The target is a PaaI family thioesterase from Vallitalea.

Target sequence: MDMKNVVLKDDYIEARIDITDFYDQSYGIVHGGLTITFAETLAGLGSKNILDEDYMAVGQNITANHLRPKKIGGFLQGIGRLIHRGKRTHLWTIEIKDEKNKLISIVNVTNAIMELYSIKLEKGEK

Starting nanobody, numbered sequentially along the chain: QVQLQESGGGLVQAGGSLRLSCAASGTISSILYSGWYRQAPGKERELVASIFSSGFTEYADSVKGRFTISRDNAKNTVYLQMNSLKPEDTAVYYCAVITLSVGDTIKLDLYWGQGTQVTVSS

Modelled complex:
């Protein structure tokens, strides 16, 4: 599933994923795992966009509210806003919507901001 | 490509315990999500438990307090500890992972295991 229509600003990220290729193995799995994973990916990209090259963002914590199930087919639209930009912490709020613009989930992602040298010493999370 | 192999299923009496394992092998990029799903005959596949790269977990209401998902990142393996098993837990259990690949485009890919049977007798 390729991410499409990416909009990337200092405090904002938007993208979509088409989920039609997703349906052949499982009914209903789009509802939880994919939506949160998509939100984590958006928060990671958003933080990477505003960090200089000596730093990276590592997912530290998530809170999620699942409001509606997502049927197989169509797409998910993710809209992320940077709520807090600290030296050691970024907080993103990600809204996940379906192709009918219905809110599927709200996900809050906390990224820890780390120096790349420290990450290599700590087994280099990617 | 990623291959998933489940193990640990079998026949157990009600009230018993089982531990499922799902080992990932092959060309493993970033695993962002691992989950256990189950499907009983004539029913839709349902989420049982999820664990995300951050350590965040989710559980189906029907298994909360009885099942625990965990992982060993060094072995690329996710586990499901199933305690206080009930006949209604009888199903084929499937492992799923979502990987992230970054290249010309950013890709999320979903992989499924072949399943392991869990049968809980009364």
């Amino acid at each position: 599933m390729d991410m499409k229509n990416v909009v990337l600003k200092d405090d904002y990220i938007e993208a979509r994923i088409d989920i039609t290729d997703f349906y052949d193995q499982s009914y209903g799995i789009v509802h939880g795992g994919l939506t949160i994973t998509f939100a984590e990916t958006l928060a990671g990209l958003g933080s990477k966009n505003i960090l200089d090259e000596d730093y990276m963002a590592v997912g530290q914590n998530i809170t999620a509210n699942h409001l509606r199930p997502k049927k197989i087919g169509g797409f998910l639209q993710g809209i992320g806003r940077l709520i807090h930009r600290g030296k050691r912490t970024h907080l993103w709020t990600i809204e996940i919507k379906d192709e009918k613009n219905k809110l599927i989930s709200i996900v809050n992602v906390t990224n820890a901001i780390m120096e790349l040298y420290s990450i290599k010493l700590e087994k280099g999370e990617k | 490509q990623v291959q998933l192999q489940e193990s640990g299923g079998g026949l157990v009496q009600a009230g018993g315990s089982l531990r499922l394992s799902c080992a990932a092998s092959g060309t493993i990029s970033s695993i962002l999500y691992s989950g256990w799903y189950r499907q009983a005959p004539g029913k839709e596949r349902e989420l049982v438990a999820s664990i995300f790269s951050s350590g965040f977990t989710e559980y189906a209401d029907s298994v909360k307090g009885r099942f625990t998902i965990s992982r060993d990142n060094a072995k690329n393996t996710v586990y499901l500890q199933m305690n206080s098993l009930k006949p209604e837990d009888t199903a084929v259990y499937y492992c799923a992972v979502i990987t992230l690949s970054v290249g010309d485009t950013i890709k999320l890919d979903l992989y499924w295991g072949q399943g392991t049977q869990v049968t809980v007798s009364s």

Every structure and outcome here was computed, and none was measured in an experiment.

The first variant, I106F/L108A in the nanobody's CDR3, was predicted to be severely damaging. Ile106 had rested against the target's Met3 and Leu45, and Leu108 against its Phe38, while their backbones hydrogen-bonded to the target's N-terminus. No reliable pose emerged for the variant. The bulky phenylalanine may have crowded its site, or alanine may have left a gap.

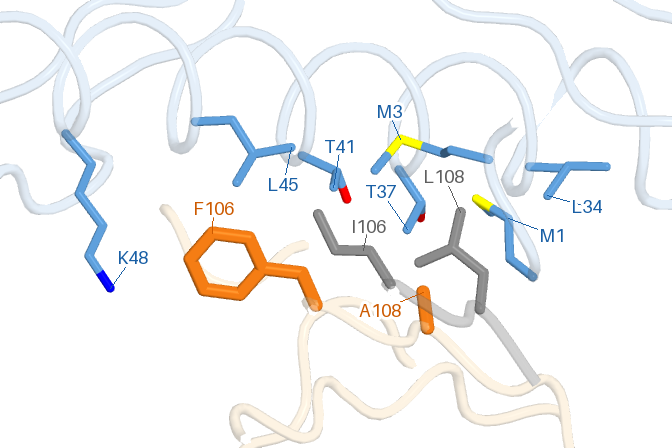
I106F/L108A near target Met1, Met3 and Leu45, with old side chains in gray, new ones in orange and target residues in blue. The close-ups each come from a single predicted structure, whose polar contacts are dashed; the text goes by what most predictions agree on, which may be fewer bonds.

L32R/K107Y was predicted to stabilize the complex greatly and became the parent. In CDR1, Leu32 had packed against the target's Thr37, whereas Arg32 only grazed Thr37 and Glu40. Tyr107 lay against target Asp2, as the lysine had. The binder's Thr105 and Asp109 gained hydrogen bonds to the backbone of target Met3 and Met1, respectively. A positive charge near Glu40 and a firmer hold on the N-terminus were both plausible contributors.

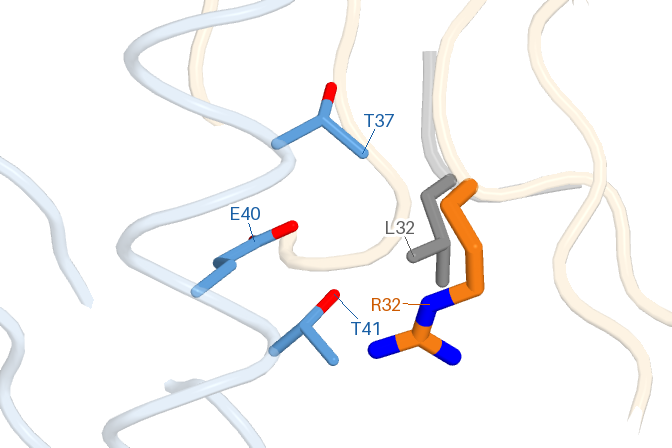
L32R beside target Thr37, Glu40 and Thr41.

For F56V/L108I, the prediction was a strongly destabilized complex. Phe56 in CDR2 had covered the target's Ile62, which the shorter valine hardly reached, and the binder's Ser54 lost a hydrogen bond to target Glu40. Ile108 kept the backbone bond and the contact with target Phe38 while adding Met3, so the visible losses lay in CDR2.

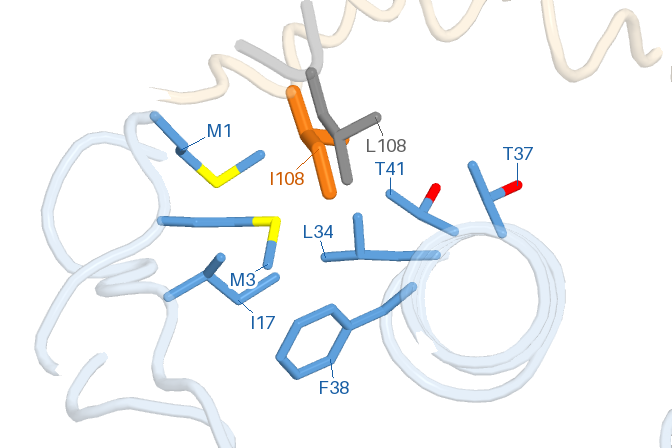
L108I among target Met1, Met3 and Phe38.

Y33Q/F56W was predicted to do heavy damage. The parent's Tyr33 had lain over the target's Ile29 and Gly33, and its Phe56 over Ile62, but the variant could not be placed with confidence. Glycine leaves an exposed patch on a helix that a flat ring can cover, probably better than a flexible glutamine. Tryptophan may also have been too large at 56.

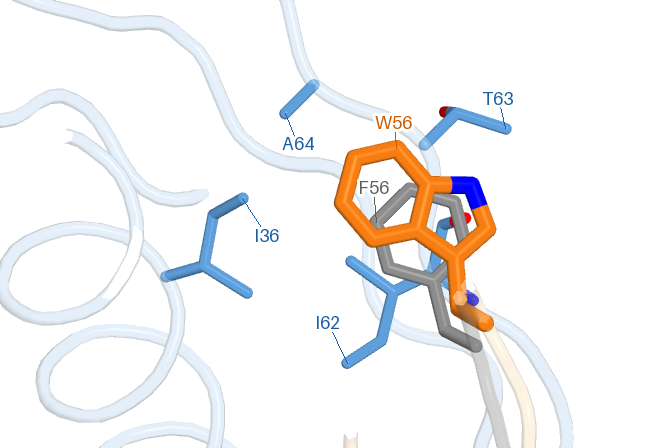
F56W near target Ile36 and Ile62.

S34M/Y107K was predicted to be advantageous and took over as the parent. Neither serine nor methionine at binder position 34 touched the target consistently, and the restored Lys107 only brushed target Met1 and Asp2. The hydrogen bonds gained earlier by the binder's Thr105 and Asp109 disappeared, but its Arg32 now formed a salt bridge with target Glu40, and its Trp112 reached target Gln25. Met34 may have helped indirectly by shaping CDR1. Tyrosine at 107 was evidently dispensable.

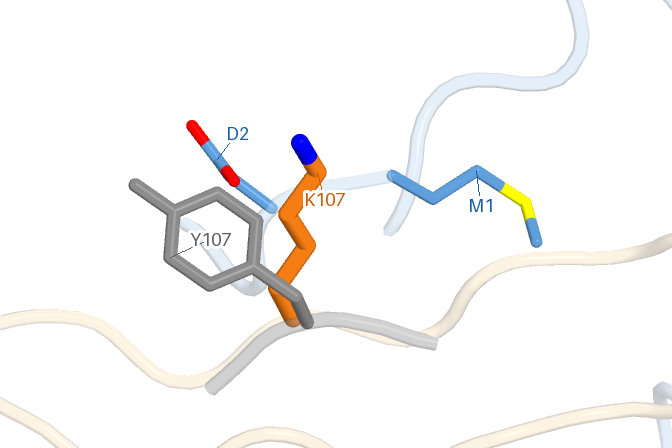
Y107K next to target Met1 and Asp2.

A large loss of stability was predicted for Y33N/L110Q. Both original residues had packed against the target's Ile29, and their polar replacements made only glancing contacts. The binder's framework residue Tyr37 moved from target Gly28 and Ile29 to His31, and the Arg32 salt bridge broke. Removing the hydrophobic cover from Ile29 probably loosened the surrounding interface.

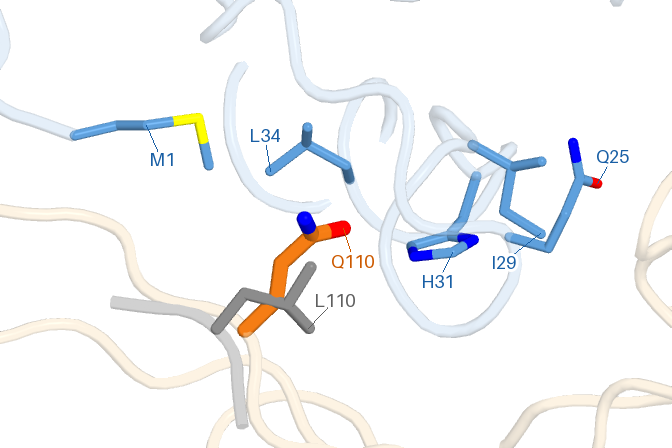
L110Q near target Met1, Ile29, His31 and Leu34.

E58W/L110F was also predicted to be highly damaging. The binder's Glu58 had hydrogen-bonded to target His66, while tryptophan found no lasting partner. Phe110 met the target's Phe22 in place of Ile29, and the pose shifted, pulling binder Tyr37 off Ile29 and separating binder Ser53 from target Glu40. An aromatic ring may have been too bulky at 110, even though it was hydrophobic.

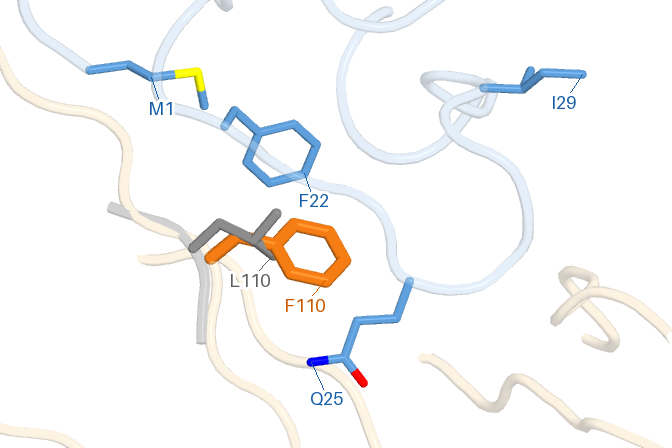
L110F near target Phe22, Gln25 and Ile29.

F56Y/L108V was predicted to destabilize the complex substantially. Tyr56 still covered the target's Ile62, and Val108 kept the backbone bond to its Met1, but the shorter side chain no longer reached Phe38. The binder's Arg32 and Ser53 also lost their bonds to target Glu40. Preserving the backbone pairing was apparently not enough.

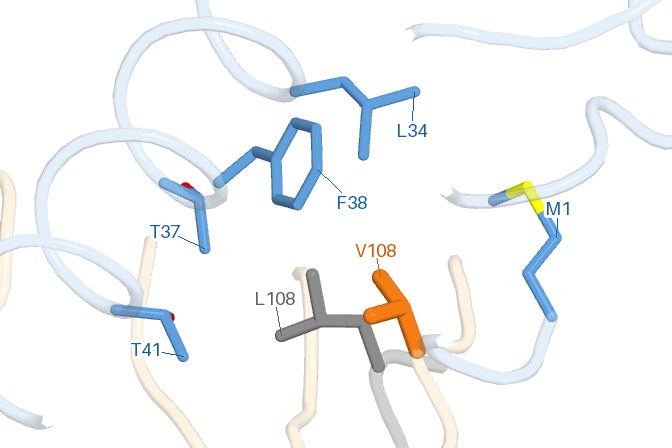
L108V near target Met1, Leu34 and Phe38.

With I98T/L100Y in CDR3, the predicted damage was again large. Ile98 had contacted the target's Ile29, Leu34 and Thr37, and the smaller, more polar threonine traded Ile29 for Gly33. Tyr100 sat against target Thr41, as leucine had. Binder Tyr37 also left Ile29, and binder Ser53 lost its bond to target Glu40. Thinner packing around Ile29 was again a possible cause.

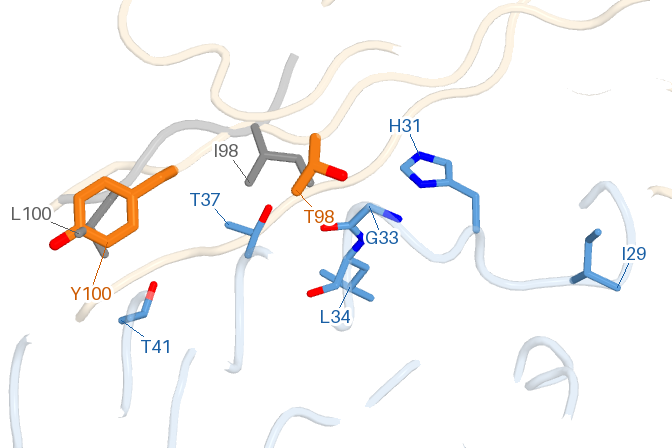
I98T/L100Y along target Ile29, Leu34, Thr37 and Thr41.

L100V/L108Y was predicted to be very damaging. The two leucines had covered the target's Thr41 and Phe38, respectively, and without them the modelled pose was too uncertain to interpret. Valine may have fallen short, or tyrosine may have been hard to accommodate against the helix.

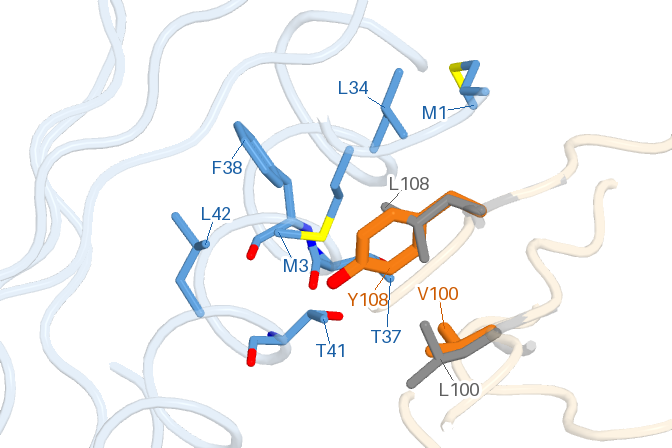
L100V/L108Y laid onto the parent's pose, near target Thr37, Phe38 and Thr41.

E58F/L100F was predicted to be tolerated, with no clear gain, so the parent stayed. Phe58 gave up the hydrogen bond to target His66, while Phe100 maintained the contact with target Thr41. The Arg32 salt bridge was lost, but the binder's Tyr33 and Ser50 bonded to the backbone of target Gly32, and its Leu47 packed there too. These gains may have offset the losses. The His66 bond did not appear essential, and there was room for a ring at 100.

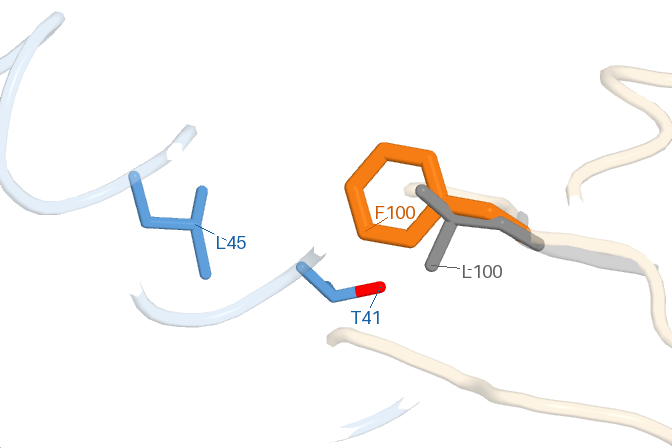
L100F beside target Thr41 and Leu45.

K107R/L110I was predicted to stabilize the complex, and both changes were carried forward. Where Lys107 had made only faint contact, Arg107 lay against the target's Met1 and formed a salt bridge with its Asp2. Ile110 retained target Ile29 and added Met1 and Phe22. Elsewhere, binder Ser54 gained target Ile62, while binder Trp112 lost Gln25. Arginine's longer reach and isoleucine's compact, branched shape could each have helped secure the N-terminus.

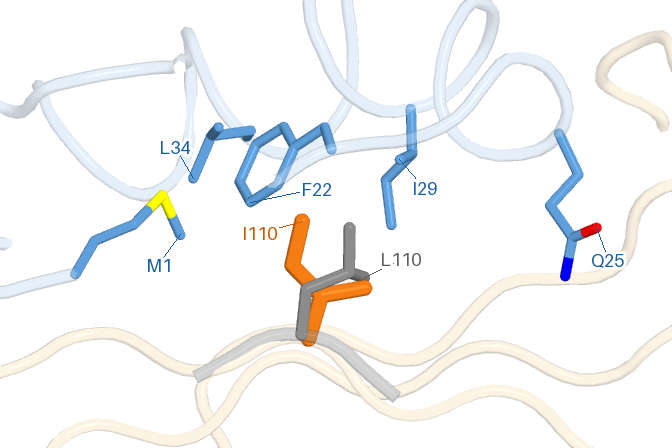
L110I among target Met1, Phe22 and Ile29.

S53A/S54Y was predicted to be tolerated, leaving stability about level and the parent in place. Both CDR2 serines had hydrogen-bonded to the target's Glu40. Ala53 made no steady contact, but Tyr54 spread across Glu40 and the target strand from Gly59 to Ile62. The broader packing seems to have compensated for the missing hydrogen bonds.

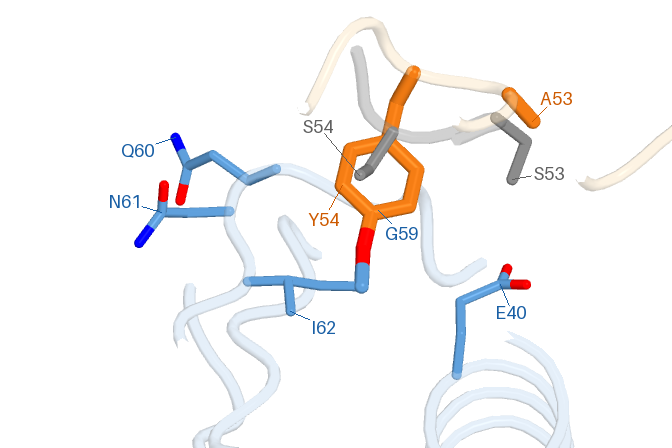
S53A/S54Y against target Glu40 and Gly59 through Ile62.

R32Q/Y33T was predicted to destabilize the complex sharply. Neutral Gln32 could not replace the salt bridge to target Glu40 and scarcely touched Thr37. Thr33 hydrogen-bonded to Thr37 but gave up the tyrosine's contacts with target Ile29 and Gly33, and the binder's Ile98 and Ile110 came off Ile29 as well. The new polar bond was apparently poor compensation for the lost charge and packing.

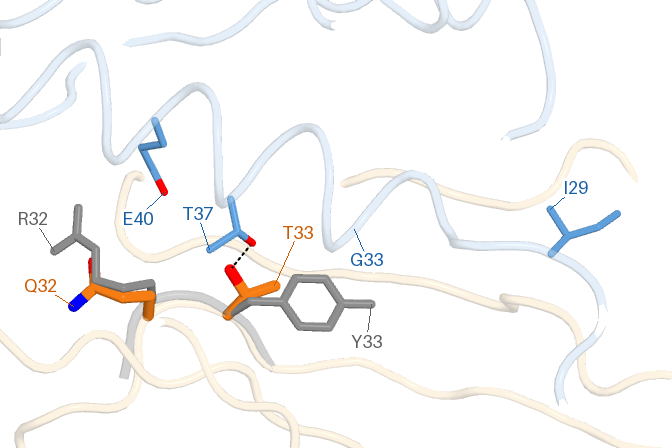
R32Q/Y33T near target Ile29, Gly33, Thr37 and Glu40.

S54N/I98M was predicted to be damaging, though less severely. Asn54 still touched the target's Gly59 and Ile62, but had neither serine's bonds to Glu40 nor the broad coverage seen with tyrosine. Met98 held target Leu34 and Thr37 while exchanging Ile29 for Gly33, as threonine had done. Binder Tyr33 also lost Ile29. Either site could have contributed to the decline.

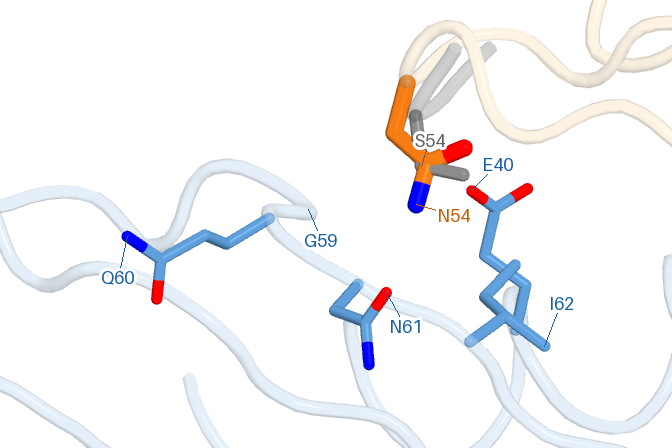
S54N near target Glu40, Gly59 and Ile62.

Severe damage was predicted for R32W/L100I. Trp32 kept the contact with target Thr37 but offered no charge to Glu40, and Ile100 made only slight contact with target Thr41. The binder's Ser53 and the backbone of its Ser54 also lost their bonds to Glu40, leaving that acidic side chain poorly partnered, a likely cost.

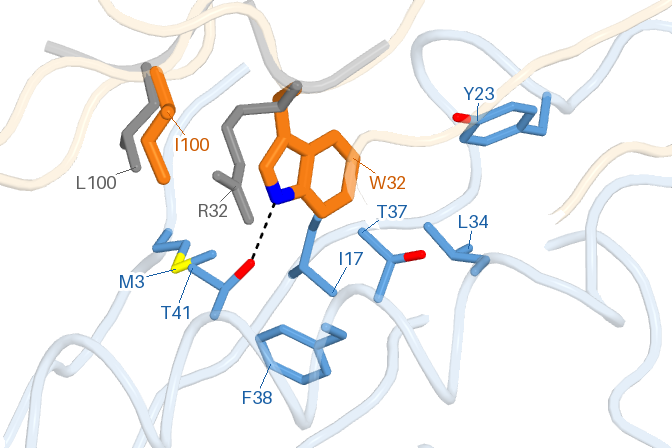
R32W/L100I near target Thr37, Phe38 and Thr41, with the parent laid onto the variant's pose.

R32Y/I106M was predicted to destabilize the complex considerably. Tyr32 lay against the target's Thr37 and Glu40 without forming a salt bridge. Met106 reproduced isoleucine's backbone bond and its packing with target Met3 and Leu45. The missing charge was the most visible difference, although the greater flexibility of methionine could also have mattered.

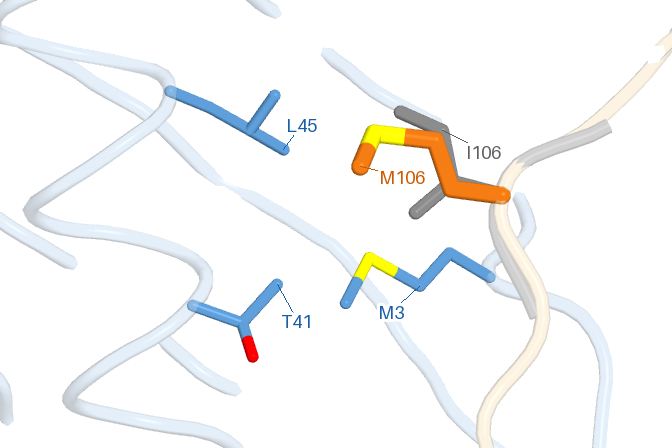
I106M beside target Met3, Thr41 and Leu45.

The best design overall carried L32R/S34M/K107R/L110I. Its modelled interface was confident, and it was predicted to form a far more stable complex than the starting nanobody.

Final sequence: QVQLQESGGGLVQAGGSLRLSCAASGTISSIRYMGWYRQAPGKERELVASIFSSGFTEYADSVKGRFTISRDNAKNTVYLQMNSLKPEDTAVYYCAVITLSVGDTIRLDIYWGQGTQVTVSS

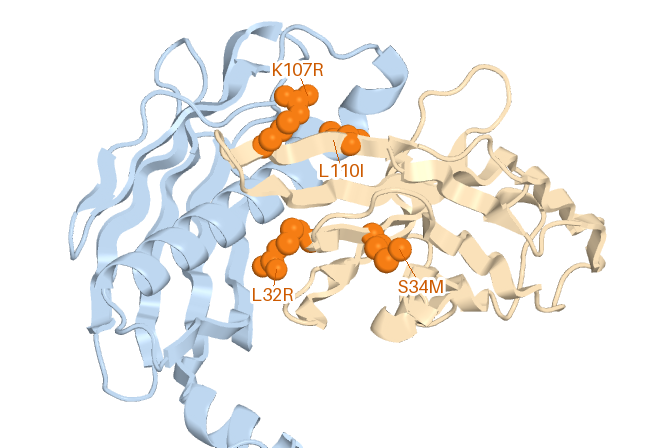
The final complex, with the target in pale blue, the binder in pale orange and side chains that differ from the start as orange spheres.

Because the changes came in pairs, the preferences at single positions remain inferences. The predictions favored a binder that covered the target's hydrophobic helical surface and paired its acidic residues with arginines: Arg32 for target Glu40 and Arg107 for target Asp2. Around target Ile29, they favored an aromatic Tyr33 and compact, branched Ile98 and Ile110, supported by the framework's Tyr37 and Trp112. Met34 accompanied a gain without a steady contact of its own.

At the target's N-terminus, the favored arrangement was backbone pairing through binder Ile106 and Leu108, whose side chains covered target Met3, Leu45 and Phe38. In CDR2, it was Phe56 over target Ile62, with either serines at 53 and 54 bonding to Glu40 or a tyrosine at 54 packing broadly. Binder position 58 accepted glutamate or phenylalanine, and position 100 leucine or phenylalanine.

The predictions argued against small or polar replacements around target Ile29, a bulky ring at binder position 110, and giving up the charge at 32. Every variant that altered the binder's Tyr33, Phe56, Ile98, Ile106 or Leu108 was predicted to be less stable, even when the substitution looked conservative.